# Side-chain substitutions in a minibinder against GlcG

The site on Glc operon protein GlcG, from Pseudomonadota, poses a mixed chemical problem: hydrophobic side chains lie among charged groups and exposed loop backbone. A binder must cover nonpolar surface while compensating polar groups for the water they lose.

Target sequence: MKTQAVLELSDVNRLLDAGQQEAEANGWAVTIAVADAGGHLLGLRRLDGAAPFSAGIATEKARNAAIGRKETQAFEDMINNGRTAFVSAPMQALLAGGVPVTVEGEVVASVGISGVKPDQDVQVAKAAVAALS

Starting binder, 92 residues: MSLQEELLELAKLDPDDPEDRERLIEFLRRYLSKEFIEVVVENEKALKRFLNKFLKPLRKNVAKGLNQYDVYKVMDGALGDIDEIYNEIKAQ

Backbone model:
């Protein structure tokens, strides 16, 4: 059996703080979601001005990045390039903005962002993930 | 009424018709930031720009058969578009 790192609440808060700092530095109102390796929510922060609908979307993006073990941009790209079978998958919101947290080659968590343009969502997610690198 | 059913009805609306425009705005108030939508509504040029950016992809997806992925994509896109337009107004 192999061991795997598991986030503590302090790690979750570091991800949320870094994502918030990046979003606020750019004037972006987003929801930031952090999920565990299984895609279960560990923390969520809806910034002031972020639309209510962004909370659910950010959560799904985090889940999809964890379960799929890759940036959710890859899933959106596959659908846009004709892999429409993903549309019927038991995963919602296969859209850019989810980024996995990787430690020693293993996905141990993920960050999902919704509320701004897709490339901006990804920028915030990557800034958050960098806090644990 | 499901979000998909609401979007199908909205795709039929004309943003230049005052009644239809108000129905579009009421829908967006439920899902988008209230502060952002109220600022954009008070700016006729910005509102027209936003509604066109919202309706164009919605109508395209309805024409080909609106599926659940398209619903999420349209709504997530609207979140980004309203944020962008709001910040352009505030930067003036």
């Amino acid at each position: 059996m192999k061991t795997q790192a598991v986030l503590e609440l302090s790690d979750v808060n570091r991800l949320l703080d870094a994502g918030q700092q990046e979003a606020e530095a750019n004037g972006w109102a987003v929801t930031i979601a952090v999920a565990d390796a299984g895609g279960h929510l560990l923390g969520l922060r809806r910034l002031d001005g972020a639309a209510p609908f962004s909370a659910g979307i950010a959560t799904e993006k985090a889940r999809n990045a964890a379960i799929g073990r890759k940036e959710t941009q890859a899933f959106e790209d596959m659908i846009n390039n004709g892999r429409t079978a993903f549309v019927s998958a038991p995963m919602q919101a296969l859209l850019a903005g989810g980024v996995p947290v990787t430690v020693e080659g293993e996905v141990v968590a993920s960050v999902g962002i919704s509320g701004v343009k897709p490339d901006q969502d990804v920028q915030v997610a990557k800034a958050a993930v960098a806090a644990l690198s | 009424m499901s979000l998909q059913e609401e979007l199908l009805e909205l795709a039929k609306l004309d943003p230049d018709d005052p009644e239809d425009r108000e129905r579009l705005i009421e829908f967006l108030r439920r899902y988008l930031s209230k502060e952002f939508i109220e600022v954009v509504v008070e700016n006729e040029k910005a509102l027209k720009r936003f509604l066109n950016k919202f309706l164009k992809p919605l109508r395209k997806n309805v024409a080909k058969g609106l599926n659940q992925y398209d619903v999420y994509k349209v709504m997530d896109g609207a979140l980004g578009d309203i944020d962008e337009i709001y910040n352009e107004i505030k930067a003036q």

Nothing was measured at the bench; all structures and changes in binding were computed. Each mutant was made from, and compared with, the best design so far, called the incumbent, and replaced it only where stated. Residues belong to the binder unless assigned to the target.

## Mutant 1

Y72V, K73D, L79P and E84F made predicted binding much weaker. No reliable pose emerged. In helix 5, K73 and E84 had formed salt bridges with target E76 and K117, while Y72 and L79 had covered target F53. Charge reversal, lost packing and a helix-breaking proline could each have contributed.

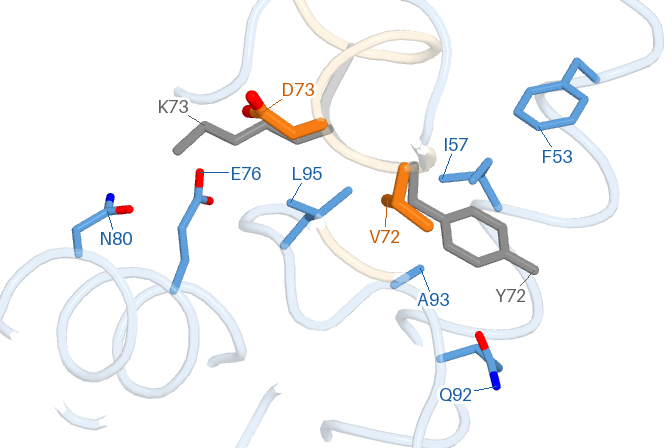
Y72V and K73D overlaid on the incumbent's pose, with old side chains gray, new ones orange, and target residues, including F53, E76 and Q92, blue. The close-ups each come from a single predicted structure, whose polar contacts are dashed; the text follows the consensus of the predictions, so the two can differ.

## Mutant 2

With S33A, F36P and E84D, predicted binding was essentially unchanged. Loop residue 33 traded a hydrogen bond to the target G49 backbone for packing on target A51. P36 lost contact with target A29, and D84 touched target K117 without the salt bridge. The lost interactions appeared dispensable in this combination.

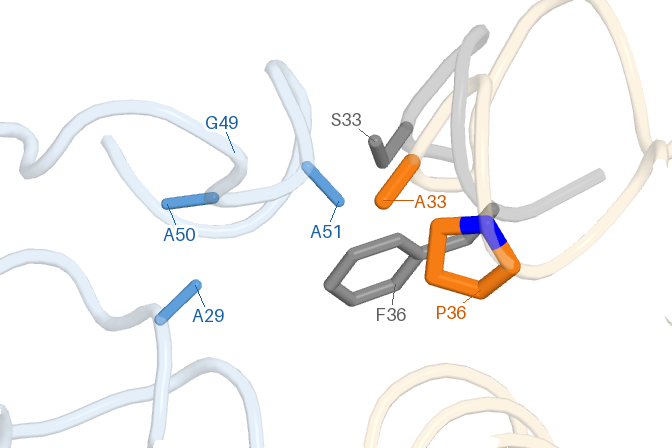
S33A and F36P beside target A29, G49 and A51.

## Mutant 3

S33A, M75F and E84D gave far weaker predicted binding. Two of these mutations had been tolerated in mutant 2, so suspicion fell on M75F. Like methionine, phenylalanine lay against target F53; its rigid ring may have fitted poorly, although the contacts did not show why.

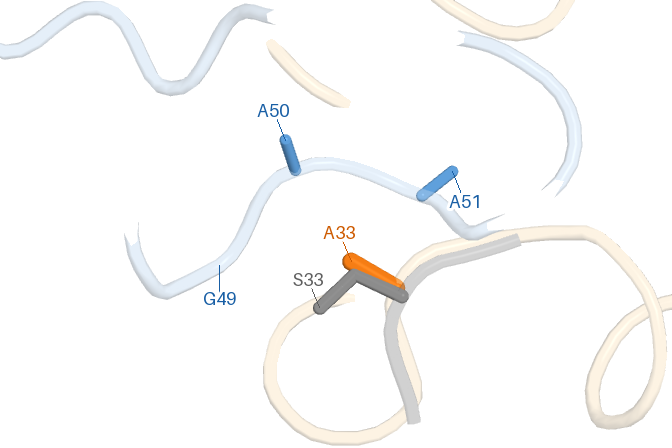
S33A near target G49, A50 and A51.

## Mutant 4

N61Y and L79I strengthened predicted binding, and both were carried forward. I79 kept leucine's contacts with target F53, S54 and G115 and added target A51, suggesting that branching nearer the backbone suited this surface. Position 61, in helix 4, made no persistent target contact, but an indirect contribution remained possible.

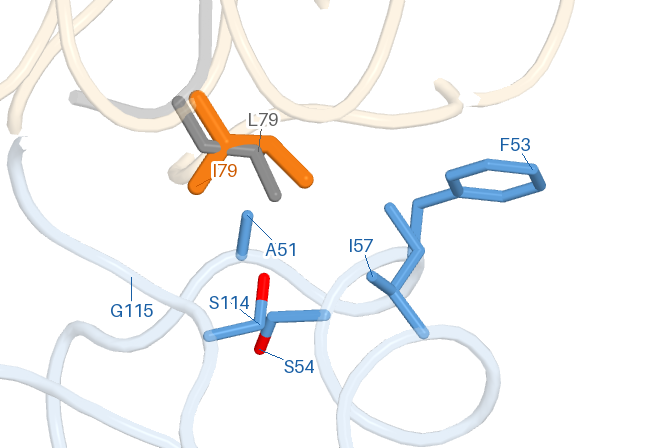
L79I among target A51, F53, S54 and G115.

## Mutant 5

Combining K34R, F36Q, Y69Q and D83N produced stronger predicted binding and a new incumbent. Q69 preserved tyrosine's hydrogen bond to the target L94 backbone, with less hydrophobic packing. N83 still rested on target V116, Q36 remained marginal, and R34 stayed off the interface. These contacts did not explain the gain.

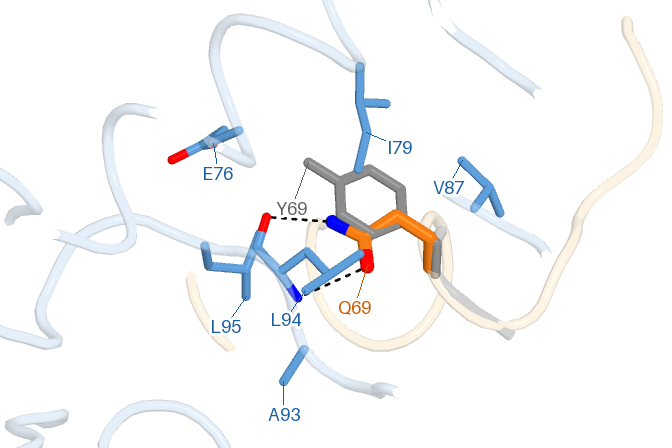
Y69Q with target I79, V87, L94 and L95.

## Mutant 6

After S33N, Q69M and Y72H, predicted binding was much weaker. N33 retained the bond to target G49, but M69, lacking a side-chain donor, lost that to target L94. H72 bonded to the target A93 backbone instead of target Q92. Either displaced hydrogen bond may have mattered.

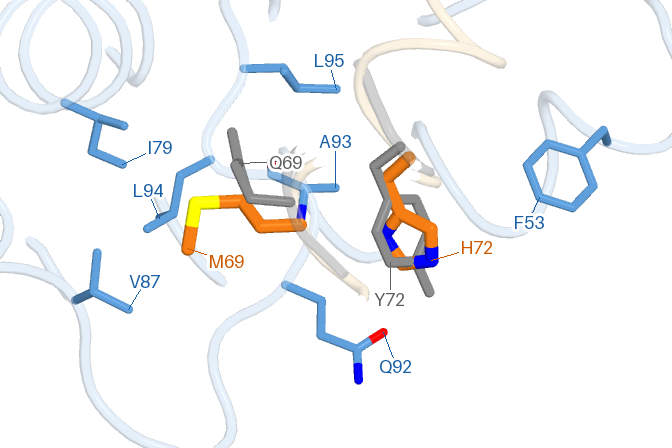
Y72H and Q69M near target Q92, A93 and L94.

## Mutant 7

S33V, Y72I, M75V and D76Y sharply weakened predicted binding. The complex could not be modelled confidently. D76 had paired with target K61 and hydrogen-bonded to target S114, a role a bulky neutral ring probably could not fill. Positions 33 and 72 also lost their hydrogen-bonding hydroxyls.

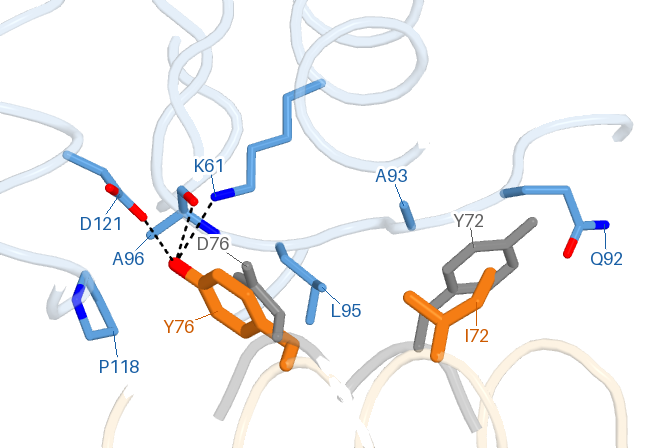
D76Y and Y72I with target K61, Q92, A93 and L95.

## Mutant 8

P18E, L28F and I82N made predicted binding stronger, and all three entered the incumbent. Neither the two helix 2 positions nor position 82 in helix 5 steadily touched the target, before or after. An effect on the binder's own fold was conceivable, but the contacts offered no explanation.

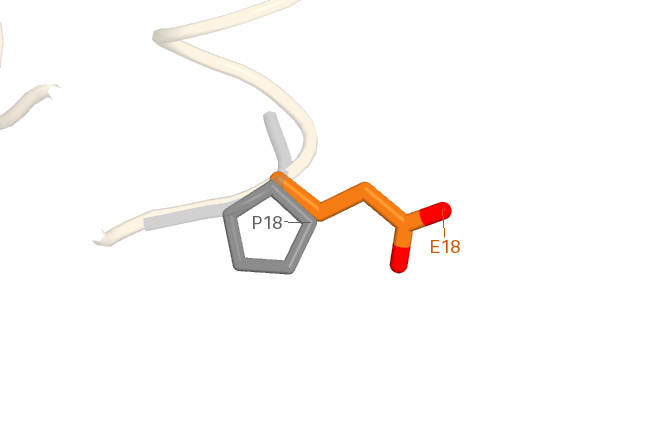
P18E, with no target residue near enough to draw.

## Mutant 9

For L3W, Y31F and N83M, predicted binding was weaker. Positions 3 and 31 kept their contacts with target F53, whereas M83 left target V116 for target W28 and A29. The longer side chain may have unsettled this end of helix 5, where E84 stopped packing against target K117.

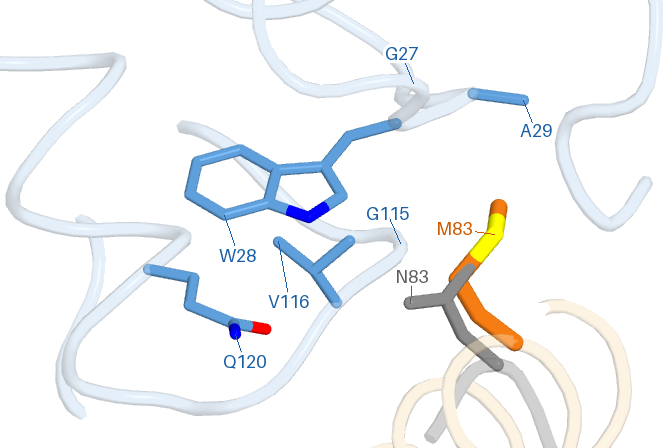
N83M near target W28, A29 and V116.

## Mutant 10

L32I, I79V and N83L left predicted binding far weaker. I32 remained peripheral, the smaller V79 lost target S54, and L83 shifted from target V116 to target W28 and A29, as methionine had. S33 also lost its bond to target G49. Poorer seating of helix 5 was a plausible cause.

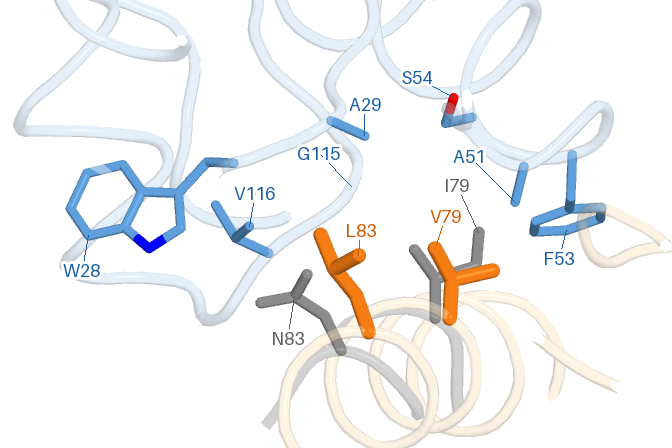
I79V and N83L with target W28, A29, S54 and V116.

## Mutant 11

M75L, N83S and E84Q had little effect on predicted binding. L75 no longer reached target F53, S83 stayed on target V116, and Q84 lay against target K117 without a salt bridge. Neither methionine's contact nor that ion pair seemed essential.

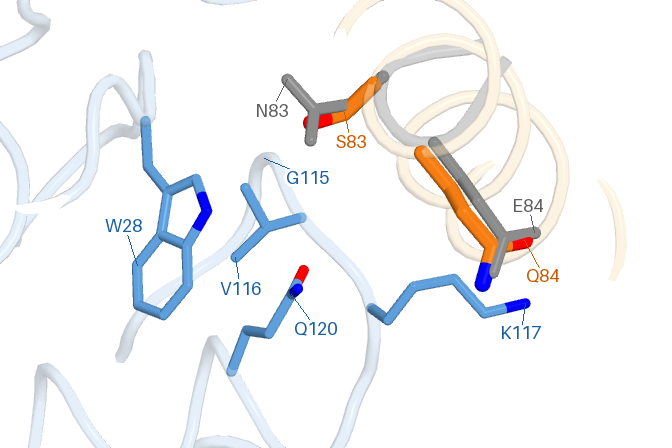
N83S and E84Q beside target V116 and K117.

## Mutant 12

Pairing Y72Q with E84Y made predicted binding much weaker. The pose was uncertain. Y72 had packed against target Q92 and A93, and E84 had paired with target K117. Since mutant 11 tolerated a neutral residue 84, losing the ring at 72 or adding bulk at 84 seemed likelier causes than charge.

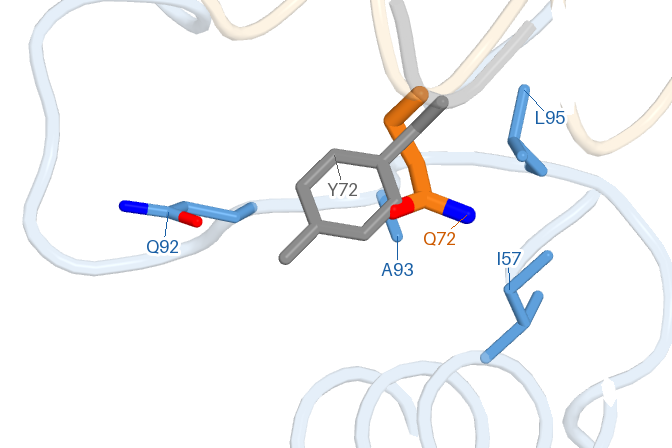
Y72Q superposed on the incumbent's pose near target Q92 and A93.

## Mutant 13

With Y72H, I79V and E84L, predicted binding weakened greatly. H72 again exchanged the bond to target Q92 for one to target A93, V79 again lost target S54, and L84 could not ion-pair with target K117. The recurring losses suggested that reach mattered at 72 and 79, though neither mutation was isolated.

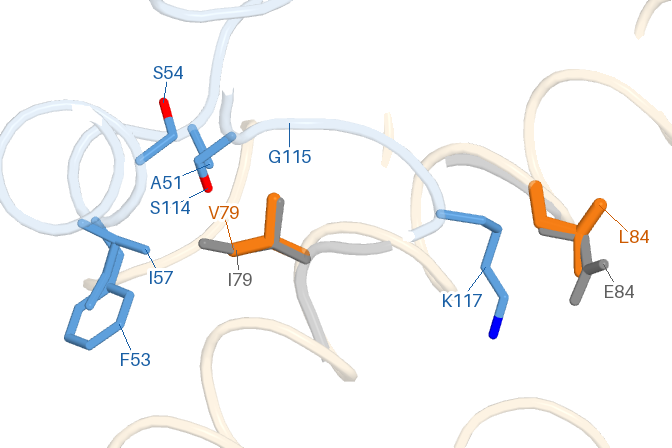
I79V and E84L with target F53, S54 and K117.

## Mutant 14

Y72R, D76N, I79N and D81E yielded far weaker predicted binding. No dependable placement was found. Possible causes included losing the tyrosine ring, neutralizing the partner of target K61, and putting a polar amide where isoleucine had covered target A51 and F53.

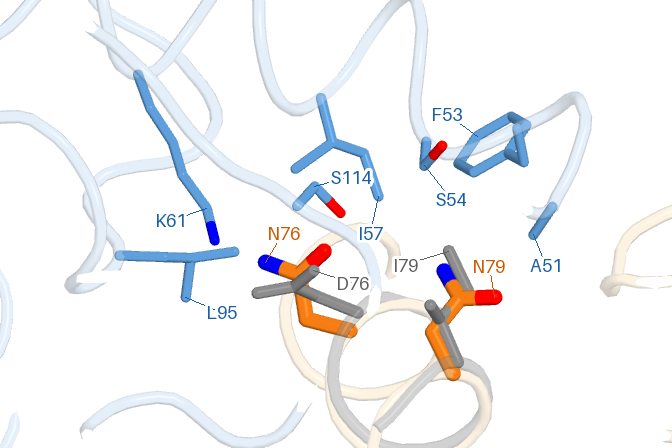
D76N and I79N overlaid on the incumbent's pose near target F53, K61 and S114.

## Mutant 15

Introducing D81N and N83R weakened predicted binding severely. At 81, the salt bridge to target K117 became a hydrogen bond. R83 abandoned target V116 for target W28 and the target G27 backbone. Both mutations made the binder more positive near a target lysine, which was probably unfavorable.

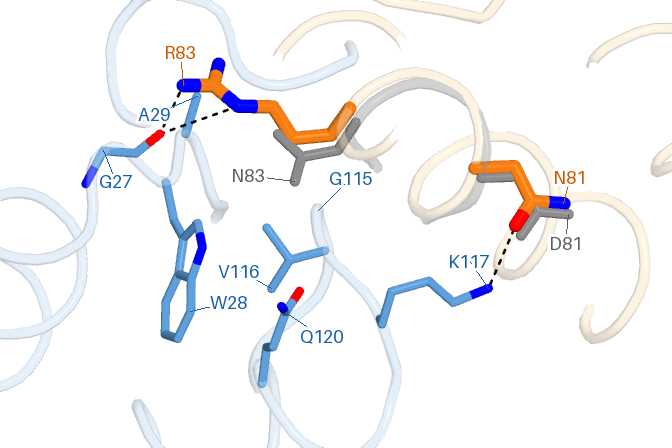
N83R and D81N among target G27, W28, V116 and K117.

## Mutant 16

R30E, L32I, K73P and E84D led to much weaker predicted binding. The salt bridges to target E76 and K117 disappeared, and proline may have distorted helix 5. I32 gained a backbone hydrogen bond with target A51, but Y31 lost both its packing and its backbone bond with target F53.

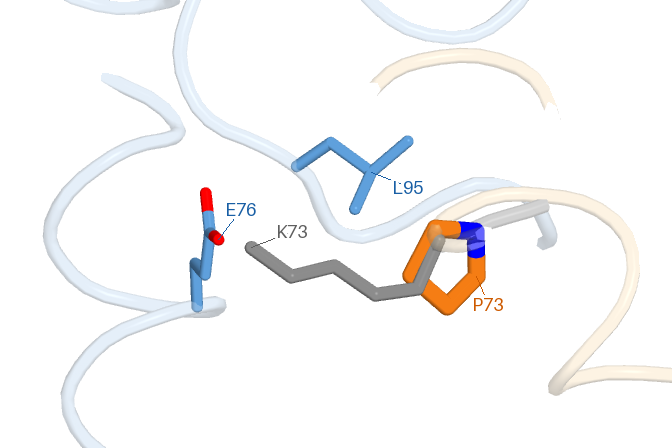
K73P beside target E76 and L95.

## Mutant 17

For L32Y, S33I, N83S and N87V, predicted binding was far weaker. The enlarged loop residues packed along target G49 to P52, but the hydrogen bonds from position 33 to target G49 and from Y31 to target F53 vanished. S83 only grazed target V116. Added hydrophobic contact apparently did not compensate.

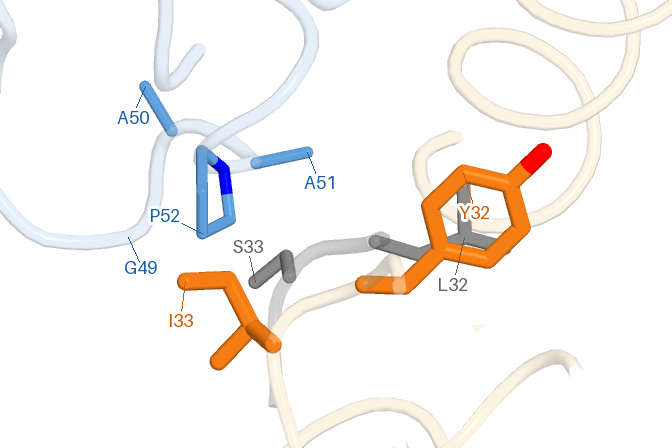
S33I and L32Y along target G49 to P52.

## Mutant 18

Y31W and S33F greatly weakened predicted binding. W31 and F33 lay against target F53 and G49, respectively, without the former hydrogen bonds. Because alanine at 33 had been tolerated in mutant 2, excess bulk or the lost backbone bond at 31 seemed more important than the missing serine hydroxyl.

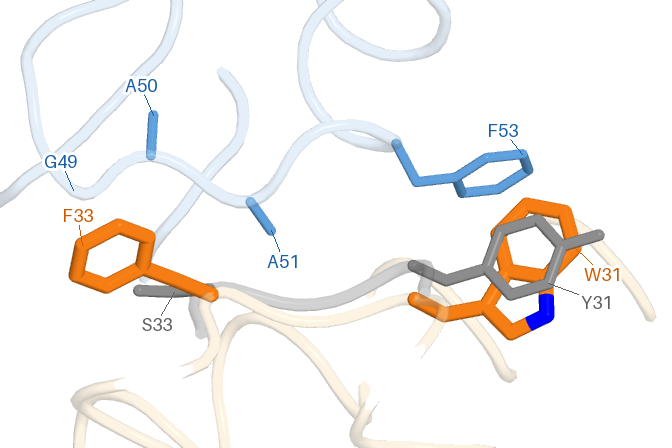
S33F and Y31W near target G49 and F53.

## Mutant 19

Q36T, Q69V, Y72N and E84Q resulted in much weaker predicted binding. V69 kept only target V87, losing target I79 and L94, while N72 kept only target A93. Y31 also lost its backbone bond to target F53. The shorter side chains at 69 and 72 probably could not reach their hydrogen-bond partners.

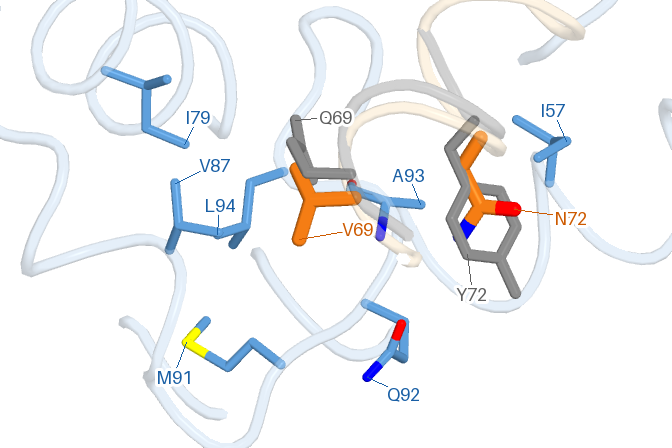
Q69V and Y72N with target V87, Q92, A93 and L94.

## The resulting design and the preferences of the site

Mutant 8 was the best design overall, with predicted binding far stronger than at the start. It carried P18E, L28F, K34R, F36Q, N61Y, Y69Q, L79I, I82N and D83N.

Final sequence: MSLQEELLELAKLDPDDEEDRERLIEFFRRYLSREQIEVVVENEKALKRFLNKFLKPLRKYVAKGLNQQDVYKVMDGAIGDNNEIYNEIKAQ

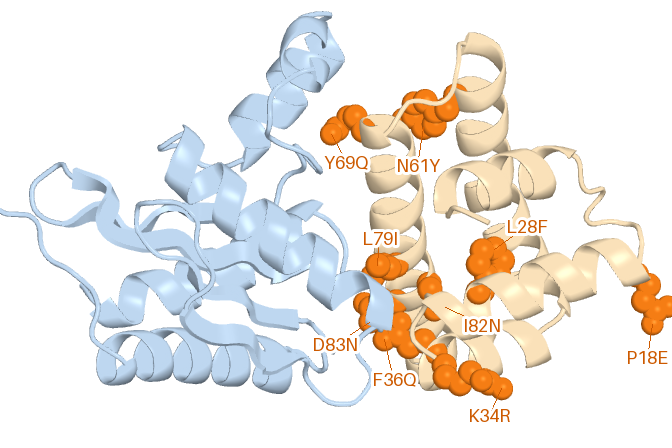
The final complex, with the target pale blue, the binder pale orange and side chains differing from the start as orange spheres.

Because mutations always came in groups, preferences at single positions were inferred. The predictions favored an interface carried by helix 5: glutamine at 69 bonding to the target L94 backbone, tyrosine at 72 against target Q92 and A93, and isoleucine at 79 spanning target A51, F53, S54 and G115. Complementary charges accompanied this packing, with K73, D76 and D81 facing target E76, K61 and K117, respectively. A small polar residue at 83 suited target V116, while the charge at 84 appeared optional. Outside this helix, the predictions favored Y31 against target F53, with its backbone hydrogen bond intact, and a small residue at 33.

They disfavored combinations that put proline in helix 5, replaced Y72, shortened I79, removed the charges at 73, 76 or 81, or introduced phenylalanine at 75 or large side chains at 33 or 83.